# Fitting a minibinder around an exposed phenylalanine

A phenylalanine stands out from a helix on the target, a response regulator from Pseudoroseomonas (the sequence may cover just one domain). Small hydrophobic and charged side chains surround its ring, and a nearby loop completes the site. The binder is an 89-residue minibinder that faces this surface with its second and fourth helices.

Target sequence: MDDTAGPGPPHPCPRTPPAMPTAGSHVVIVDDDPDVCDALRFLLEADGRAARGYASAPEFLRAAPGEDIACLVLDYRLPDRNGLDLARQARALGIAAPILLIAGSPDPGLQQRAERLGIRHVLAKPLADDTLLQAIRDSLGPQDSGQPPTVS

Starting binder: SERRRVRRELRRVFERYRRKMENADYRERLRLMFEFMFYMLKEAFPAFSPEEIMEMFEEFLKEVKRYFPKSELKRIRRAFRYLVRSRNQ

In silico complex, binder last:
């Protein structure tokens, strides 16, 4: 058995079948505030989900072909484009993962426009309850968490 | 008063979470901490300012800080501050 998560893994467990990667292993967050990215990553890690943050849309788009994306969480207001434009661009790169938007100010018709892009959830700020975690769980299912690749 | 009622309720609920943490592993302790944070924001929002909410949270965090490394306490505090501040956006 060999480790696939990069860092040195724990000991193999008896009776653990070989871990096969599922489609998409990380929740990816794009938000221009690094503290938001870290807070959301921490929240997701506490829920047992692997997460990665990008502080800019260009940096995300450059890295996206190499990312194994389980779910994409986009802030609607980014400095150089809105989150719907970023979602279109991610789709154009072949990213089929579920997309969630986080928006601070309601924009009339945003939900309908998001739905046309296959975006399942538009979440309003403030995130004062576990609505984000529920939306991610709904998109992935509880058993699609980023288990360590070397549970074995 | 309403503020005193909310403080008592938060204390009561926090005690339940603290007891669950006693027998939980680290990842479950983090999850429980975030569940309490969301509950606290929901219940405290109508009655307290963001500053008051942060002060109350620090009191609760002190009671469970032994369950978390110092670096994780900093991350917990940062995450809560983000959640509190996002209410005003």

All structures and binding effects described here come from computation, with no experimental measurement behind them. Each round makes one change to the best design so far and is judged against that design.

## Helix 4 along the target's helix

Round 1 tries Y82V, which is predicted to strengthen binding greatly. The binder's Tyr82, on helix 4, lies against the target's Val36, Ala39 and Leu40. Valine keeps Val36 and Ala39, gives up Leu40 and meets Asp35. Elsewhere, the binder's Ser86 gains a hydrogen bond to the backbone of target Leu127, binder Arg87 reaches target Ala128, and binder Arg27 reaches target Ala46. A plausible reading is that a compact side chain suits this shallow patch and lets the end of helix 4 settle against the target's loop. Y82V is carried forward.

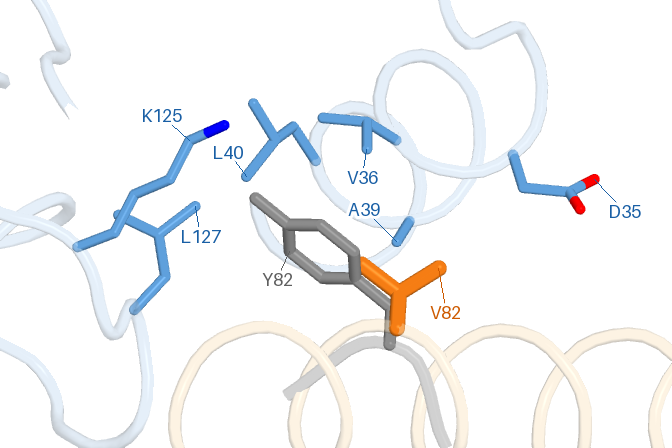
Y82V beside target Asp35, Val36, Ala39 and Leu40, with the old side chain in gray, the new one in orange and target residues in blue. Only one of the repeated predictions is pictured each time, with dashes for its possible hydrogen bonds; the text counts only contacts that most of the models share.

In round 2, R75K gives a much poorer predicted binder. The binder's Arg75, also on helix 4, rests against the target's exposed ring, Phe42, and forms salt bridges with Asp38 and Glu45, despite the like charge of target Arg41 nearby. Lysine still touches Phe42 but loses the salt bridges, and binder Arg27 slips away from target Gly48. Positive charge alone is evidently insufficient. Arginine's longer reach and broad guanidinium group probably let it engage the acids while lying against the ring.

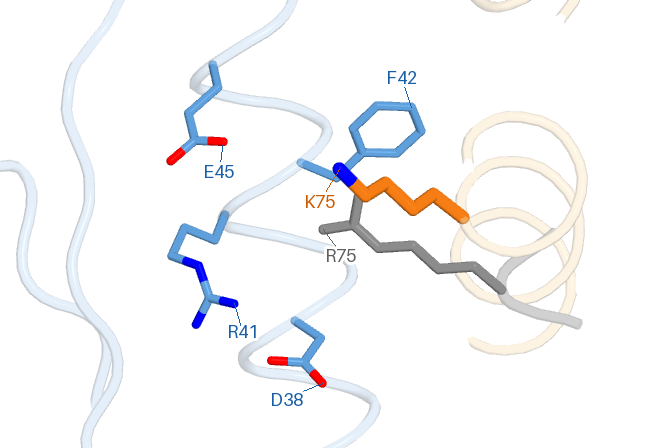
R75K among target Asp38, Arg41, Phe42 and Glu45.

Round 3 brings E72L, predicted to be strongly deleterious. Position 72 is about a helical turn before Arg75 in the binder, and glutamate and leucine alike contact target Phe42. Binder Arg27 loses touch with target Ala46 and Gly48, but the contacts do not really explain so large an effect. One possibility is that an acid here helps balance the binder's many positive charges, which leucine cannot do.

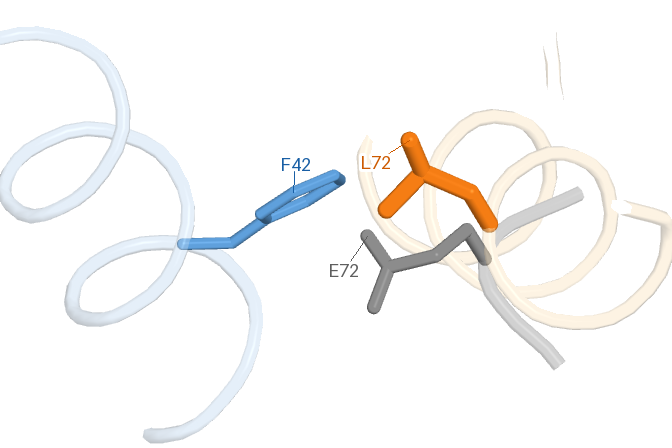
E72L next to target Phe42.

## Helix 2 near Ala46

R31H, the change in round 4, is predicted to be harmful. The binder's Arg31 sits on helix 2 and only grazes target Ala46, as does the histidine replacing it. Farther off, binder Arg27 loses target Ala46 and binder Arg87 loses target Pro126. Removing a positive charge near an acidic surface may contribute, though the local contacts offer no clear cause.

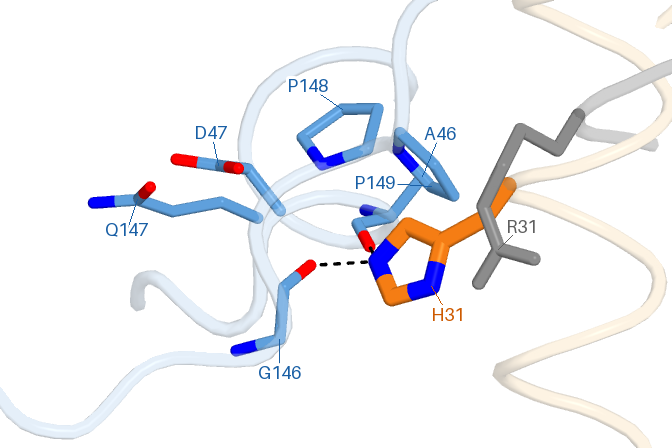
R31H with target Ala46, Asp47 and the stretch from Gly146 to Pro149.

Round 5 tests L30A, and the predicted effect is neutral. The binder's Leu30 spans target Phe42 and Ala46 from helix 2, whereas alanine touches only Phe42. The extra reach to Ala46 therefore seems dispensable. With no advantage to the change, Leu30 stays.

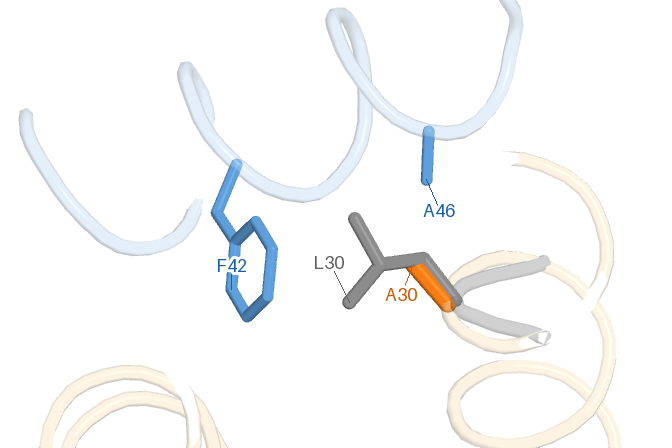
L30A near target Phe42 and Ala46, with the old binder overlaid on the new pose.

For round 6 the change is F34Y, which is predicted to weaken binding severely. The binder's Phe34, a turn farther along helix 2, nestles against target Phe42, Leu43 and Ala46. With tyrosine, the modelling finds no reliable placement for the binder, so there are no new contacts to interpret. The added hydroxyl probably brings both bulk and polarity into a snug hydrophobic spot.

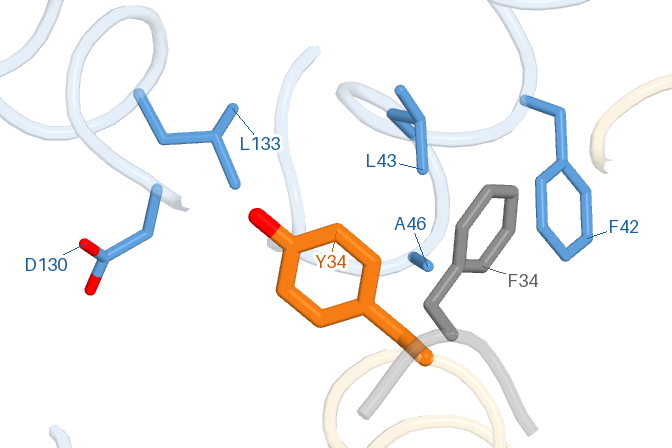
F34Y with target Phe42, Leu43, Ala46, Asp130 and Leu133.

Round 7's R27Y is predicted to be harmless, though no improvement. The binder's Arg27 lies at the rim of the interface on helix 2, touching target Ala46 and Gly48. Tyrosine instead meets Pro18, in the target's proline-rich opening segment. Binder Arg78 also loses target Asp35, Ser86 its hydrogen bond to target Leu127, and Arg87 its contact with target Pro126. That so much can shift without a net effect suggests that these peripheral contacts are individually minor. Arg27 is retained.

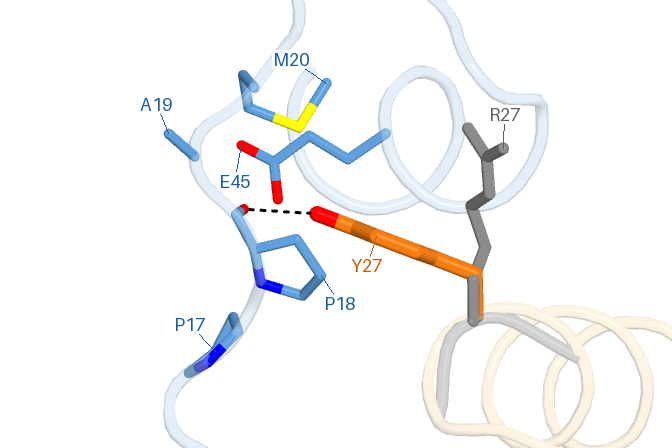
R27Y with target Pro17 to Met20 and Glu45, the old binder superimposed on the new pose.

## Helix 4 beside Phe42

Round 8 introduces E72D, predicted to be neutral. The shorter acid still contacts target Phe42. At the far end of helix 4, binder Ser86 and Arg87 lose target Pro126, and Ser86 no longer hydrogen-bonds to target Leu127. Set beside E72L, this suggests that charge or polarity matters more at position 72 than length does. The design keeps Glu72.

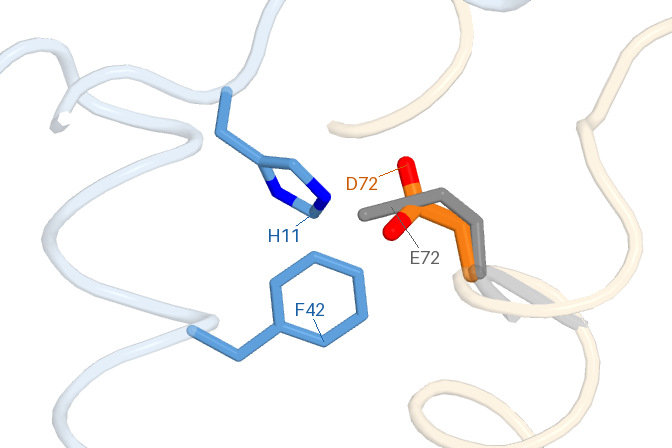
E72D with target His11 and Phe42, the old binder overlaid on the new pose.

In round 9, R75Q is predicted to be very harmful. Glutamine keeps the contact with target Phe42 and sheds the repulsion from target Arg41, but it cannot form salt bridges with Asp38 and Glu45. Binder Arg27 also leaves target Ala46 and Gly48, and binder Arg78 leaves target Asp35. Attraction to the acids apparently outweighs the cost of sitting near another arginine.

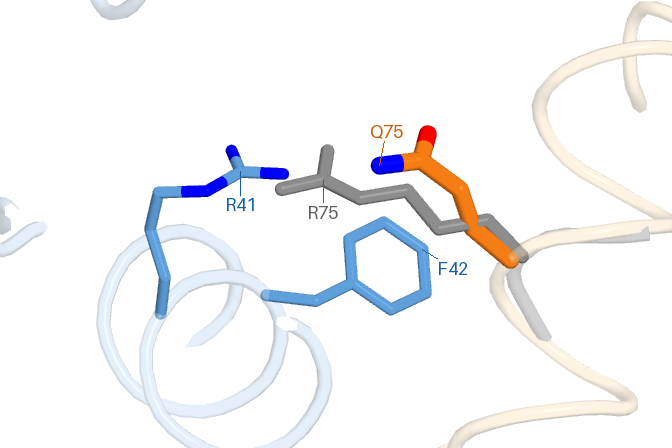
R75Q beside target Arg41 and Phe42, with the old binder superimposed on the new pose.

R75L follows in round 10 and yields a far poorer predicted binder. In principle leucine could cover target Phe42, but it offers nothing to the flanking acids, and this variant has no dependable modelled pose. Lysine, glutamine and leucine each supply only part of arginine's chemistry, and the site seems to need its reach, charge and hydrogen bonding together. Arg75 remains.

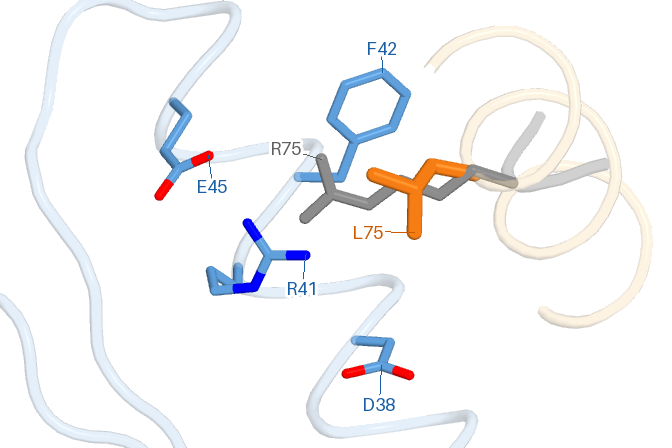
R75L with target Asp38, Arg41, Phe42 and Glu45.

## The hydrophobic patch around Leu43

Round 11 makes the change F34V, which is predicted to be beneficial. Valine preserves phenylalanine's contacts with target Phe42 and Leu43 while giving up Ala46. Binder Met37 and Ala79 now reach target Phe42, and binder Ser86 leans against target Leu127. In exchange, binder Arg27 loses its close contacts with target Ala46 and Gly48, and binder Leu41 loses target Ala128.

A smaller hydrophobic residue may let both binder helices close in around the target's ring. This also fits F34Y, which moves the opposite way in size and polarity. F34V joins Y82V in the best design so far.

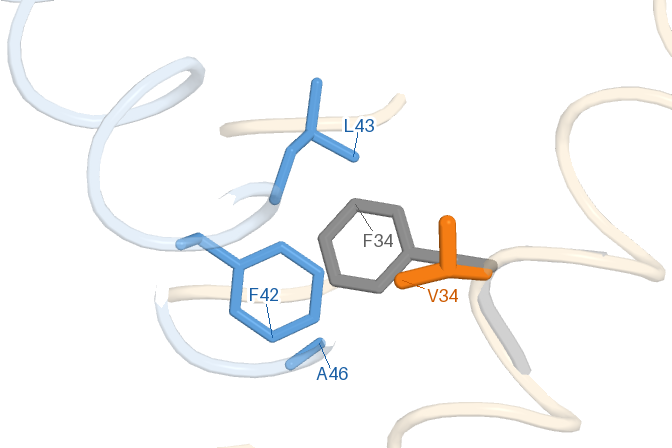
F34V against target Phe42, Leu43 and Ala46, with the old binder overlaid on the new pose.

With L83M, round 12 produces a better predicted binder. The binder's Leu83, on helix 4, contacts target Leu127. Methionine keeps that contact and extends to target Leu43, while the neighbouring binder Val82 also gains Leu127. Binder Arg78 loses its salt bridge with target Asp38. Methionine's longer, flexible chain probably fills the space between the target's helix and loop better than branched leucine can. L83M is carried forward too.

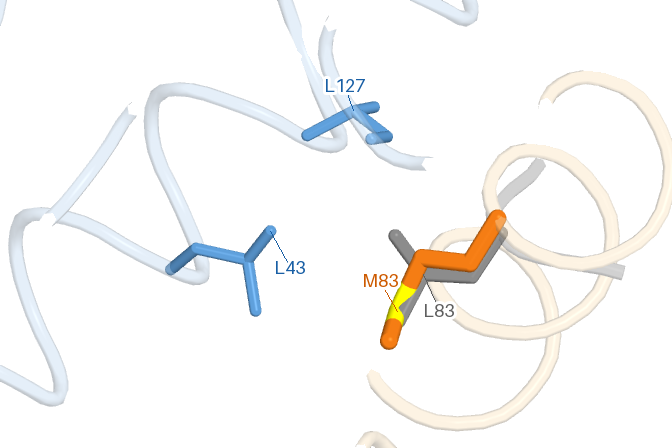
L83M with target Leu43 and Leu127.

## The rim and the surface at Ala39

R27H is predicted to be neutral in round 13. By now the binder's Arg27 merely brushes target Glu45 and Gly48. Histidine forms a hydrogen bond to the backbone of target Ala46, and the salt bridge from binder Arg78 to target Asp38 returns. Exposed polar contacts compete with water, which may explain why these additions bring no net gain. The change is not kept.

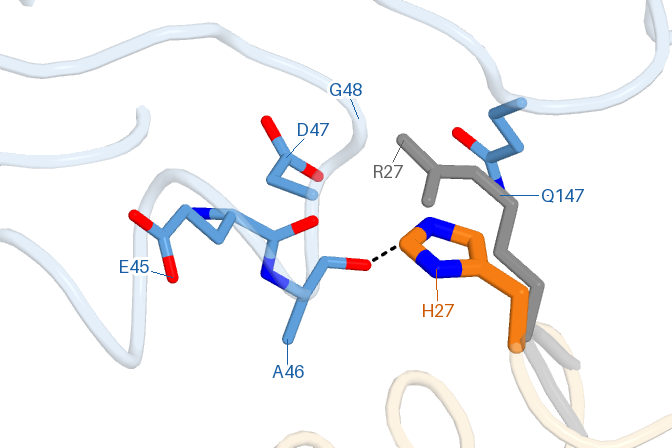
R27H with target Glu45 to Gly48 and Gln147, the old binder superimposed on the new pose.

Round 14 turns to R78L, predicted to be harmless but no help. In the best design so far, Arg78 on helix 4 has no persistent partner on the target. Leucine lies against target Asp35 and Asp38, and binder Glu72 regains contact with target Phe42. A hydrophobic side chain probably earns little from touching charged residues. Arg78 stays, although it seems far more replaceable than Arg75.

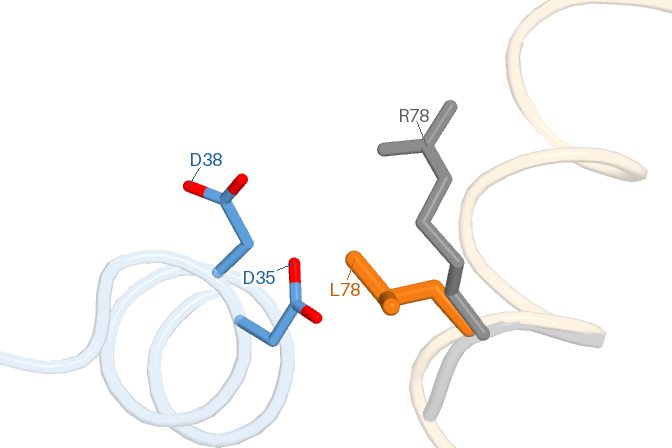
R78L beside target Asp35 and Asp38.

In round 15, A79P is predicted to weaken binding. The binder's Ala79 sits within helix 4, directly against target Ala39 and Phe42, and proline touches the same residues. However, binder Val82 loses target Val36, and binder Arg75 moves away from target Arg41. Proline lacks the backbone NH that a helix uses for hydrogen bonding, so it may distort this stretch and displace its neighbours.

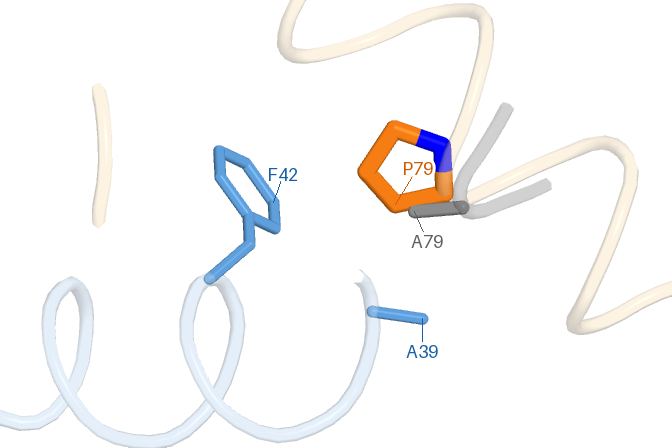
A79P against target Ala39 and Phe42.

Round 16 tries A79D, which is predicted to be highly deleterious. Alanine's methyl group fits against target Ala39 and Phe42, whereas the aspartate variant cannot be placed on the target with confidence. A carboxylate here would probably be buried against nonpolar groups and close to the like charge of target Asp38. Together with A79P, this points to a need for a small, nonpolar, helix-friendly residue, and Ala79 is retained.

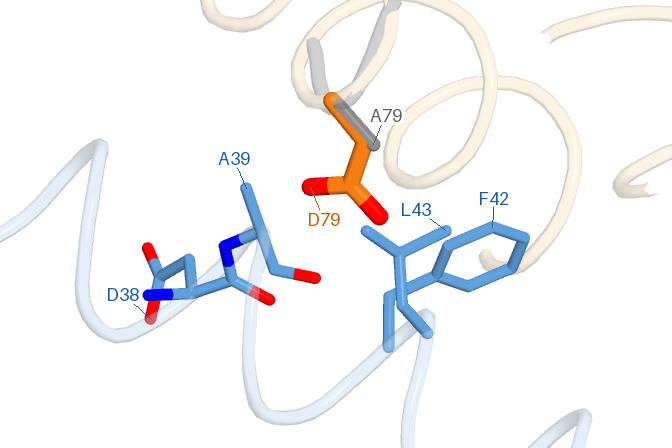
A79D with target Asp38, Ala39, Phe42 and Leu43, the variant overlaid on the earlier design's pose.

R27N, in round 17, has a neutral predicted effect. Arginine's faint contacts with target Glu45 and Gly48 give way to an asparagine with no lasting target contact, while binder Ser86 gains a hydrogen bond to the backbone of target Ala128. As with tyrosine and histidine, the side chain at this rim position seems to matter little, and Arg27 stays.

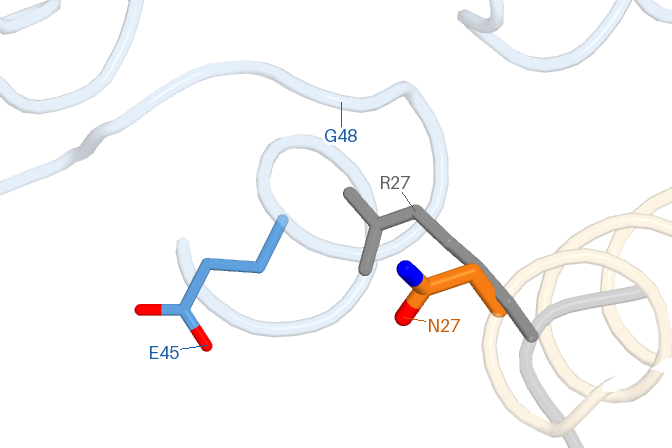
R27N near target Glu45 and Gly48.

## What the target wants from a binder

The best design overall is the one from round 12, F34V/Y82V/L83M. It is a far better predicted binder than the starting design, and its interface is modelled with confidence.

Final binder: SERRRVRRELRRVFERYRRKMENADYRERLRLMVEFMFYMLKEAFPAFSPEEIMEMFEEFLKEVKRYFPKSELKRIRRAFRVMVRSRNQ

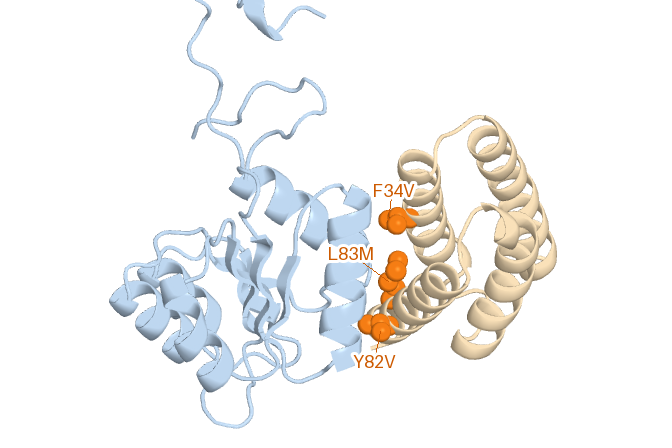
The whole final complex, with the target in pale blue, the binder in pale orange and the side chains that differ from the start as orange spheres.

The predictions favor a close hydrophobic collar around target Phe42, formed by binder Leu30, Val34, Met37, Ile76 and Ala79. Binder Phe38 extends this surface over target Leu43, Asp129, Asp130 and Leu133, although that position is untested. Compact side chains are preferred where the helices meet the target: valine at 34 and 82, and alanine at 79. At 83, the longer methionine is favored and links target Leu43 with Leu127.

Among polar residues, the predictions favor arginine at binder position 75, which in the final model lies against target Phe42 and pairs with Glu45. They also favor an acid at 72 and arginine over histidine at 31, for less certain reasons. Binder Ser86, Arg87 and Gln89 line the target's loop with hydrogen bonds involving the backbone at Leu127, Ala128 and Lys125, though none is tested directly.

Binder positions 27, 30 and 78 tolerate the substitutions tried, and extra contacts at the rim bring no predicted gain. The predictions argue against aromatic bulk at 34 or 82, proline or aspartate at 79, leucine at 72, and replacing Arg75, even with lysine.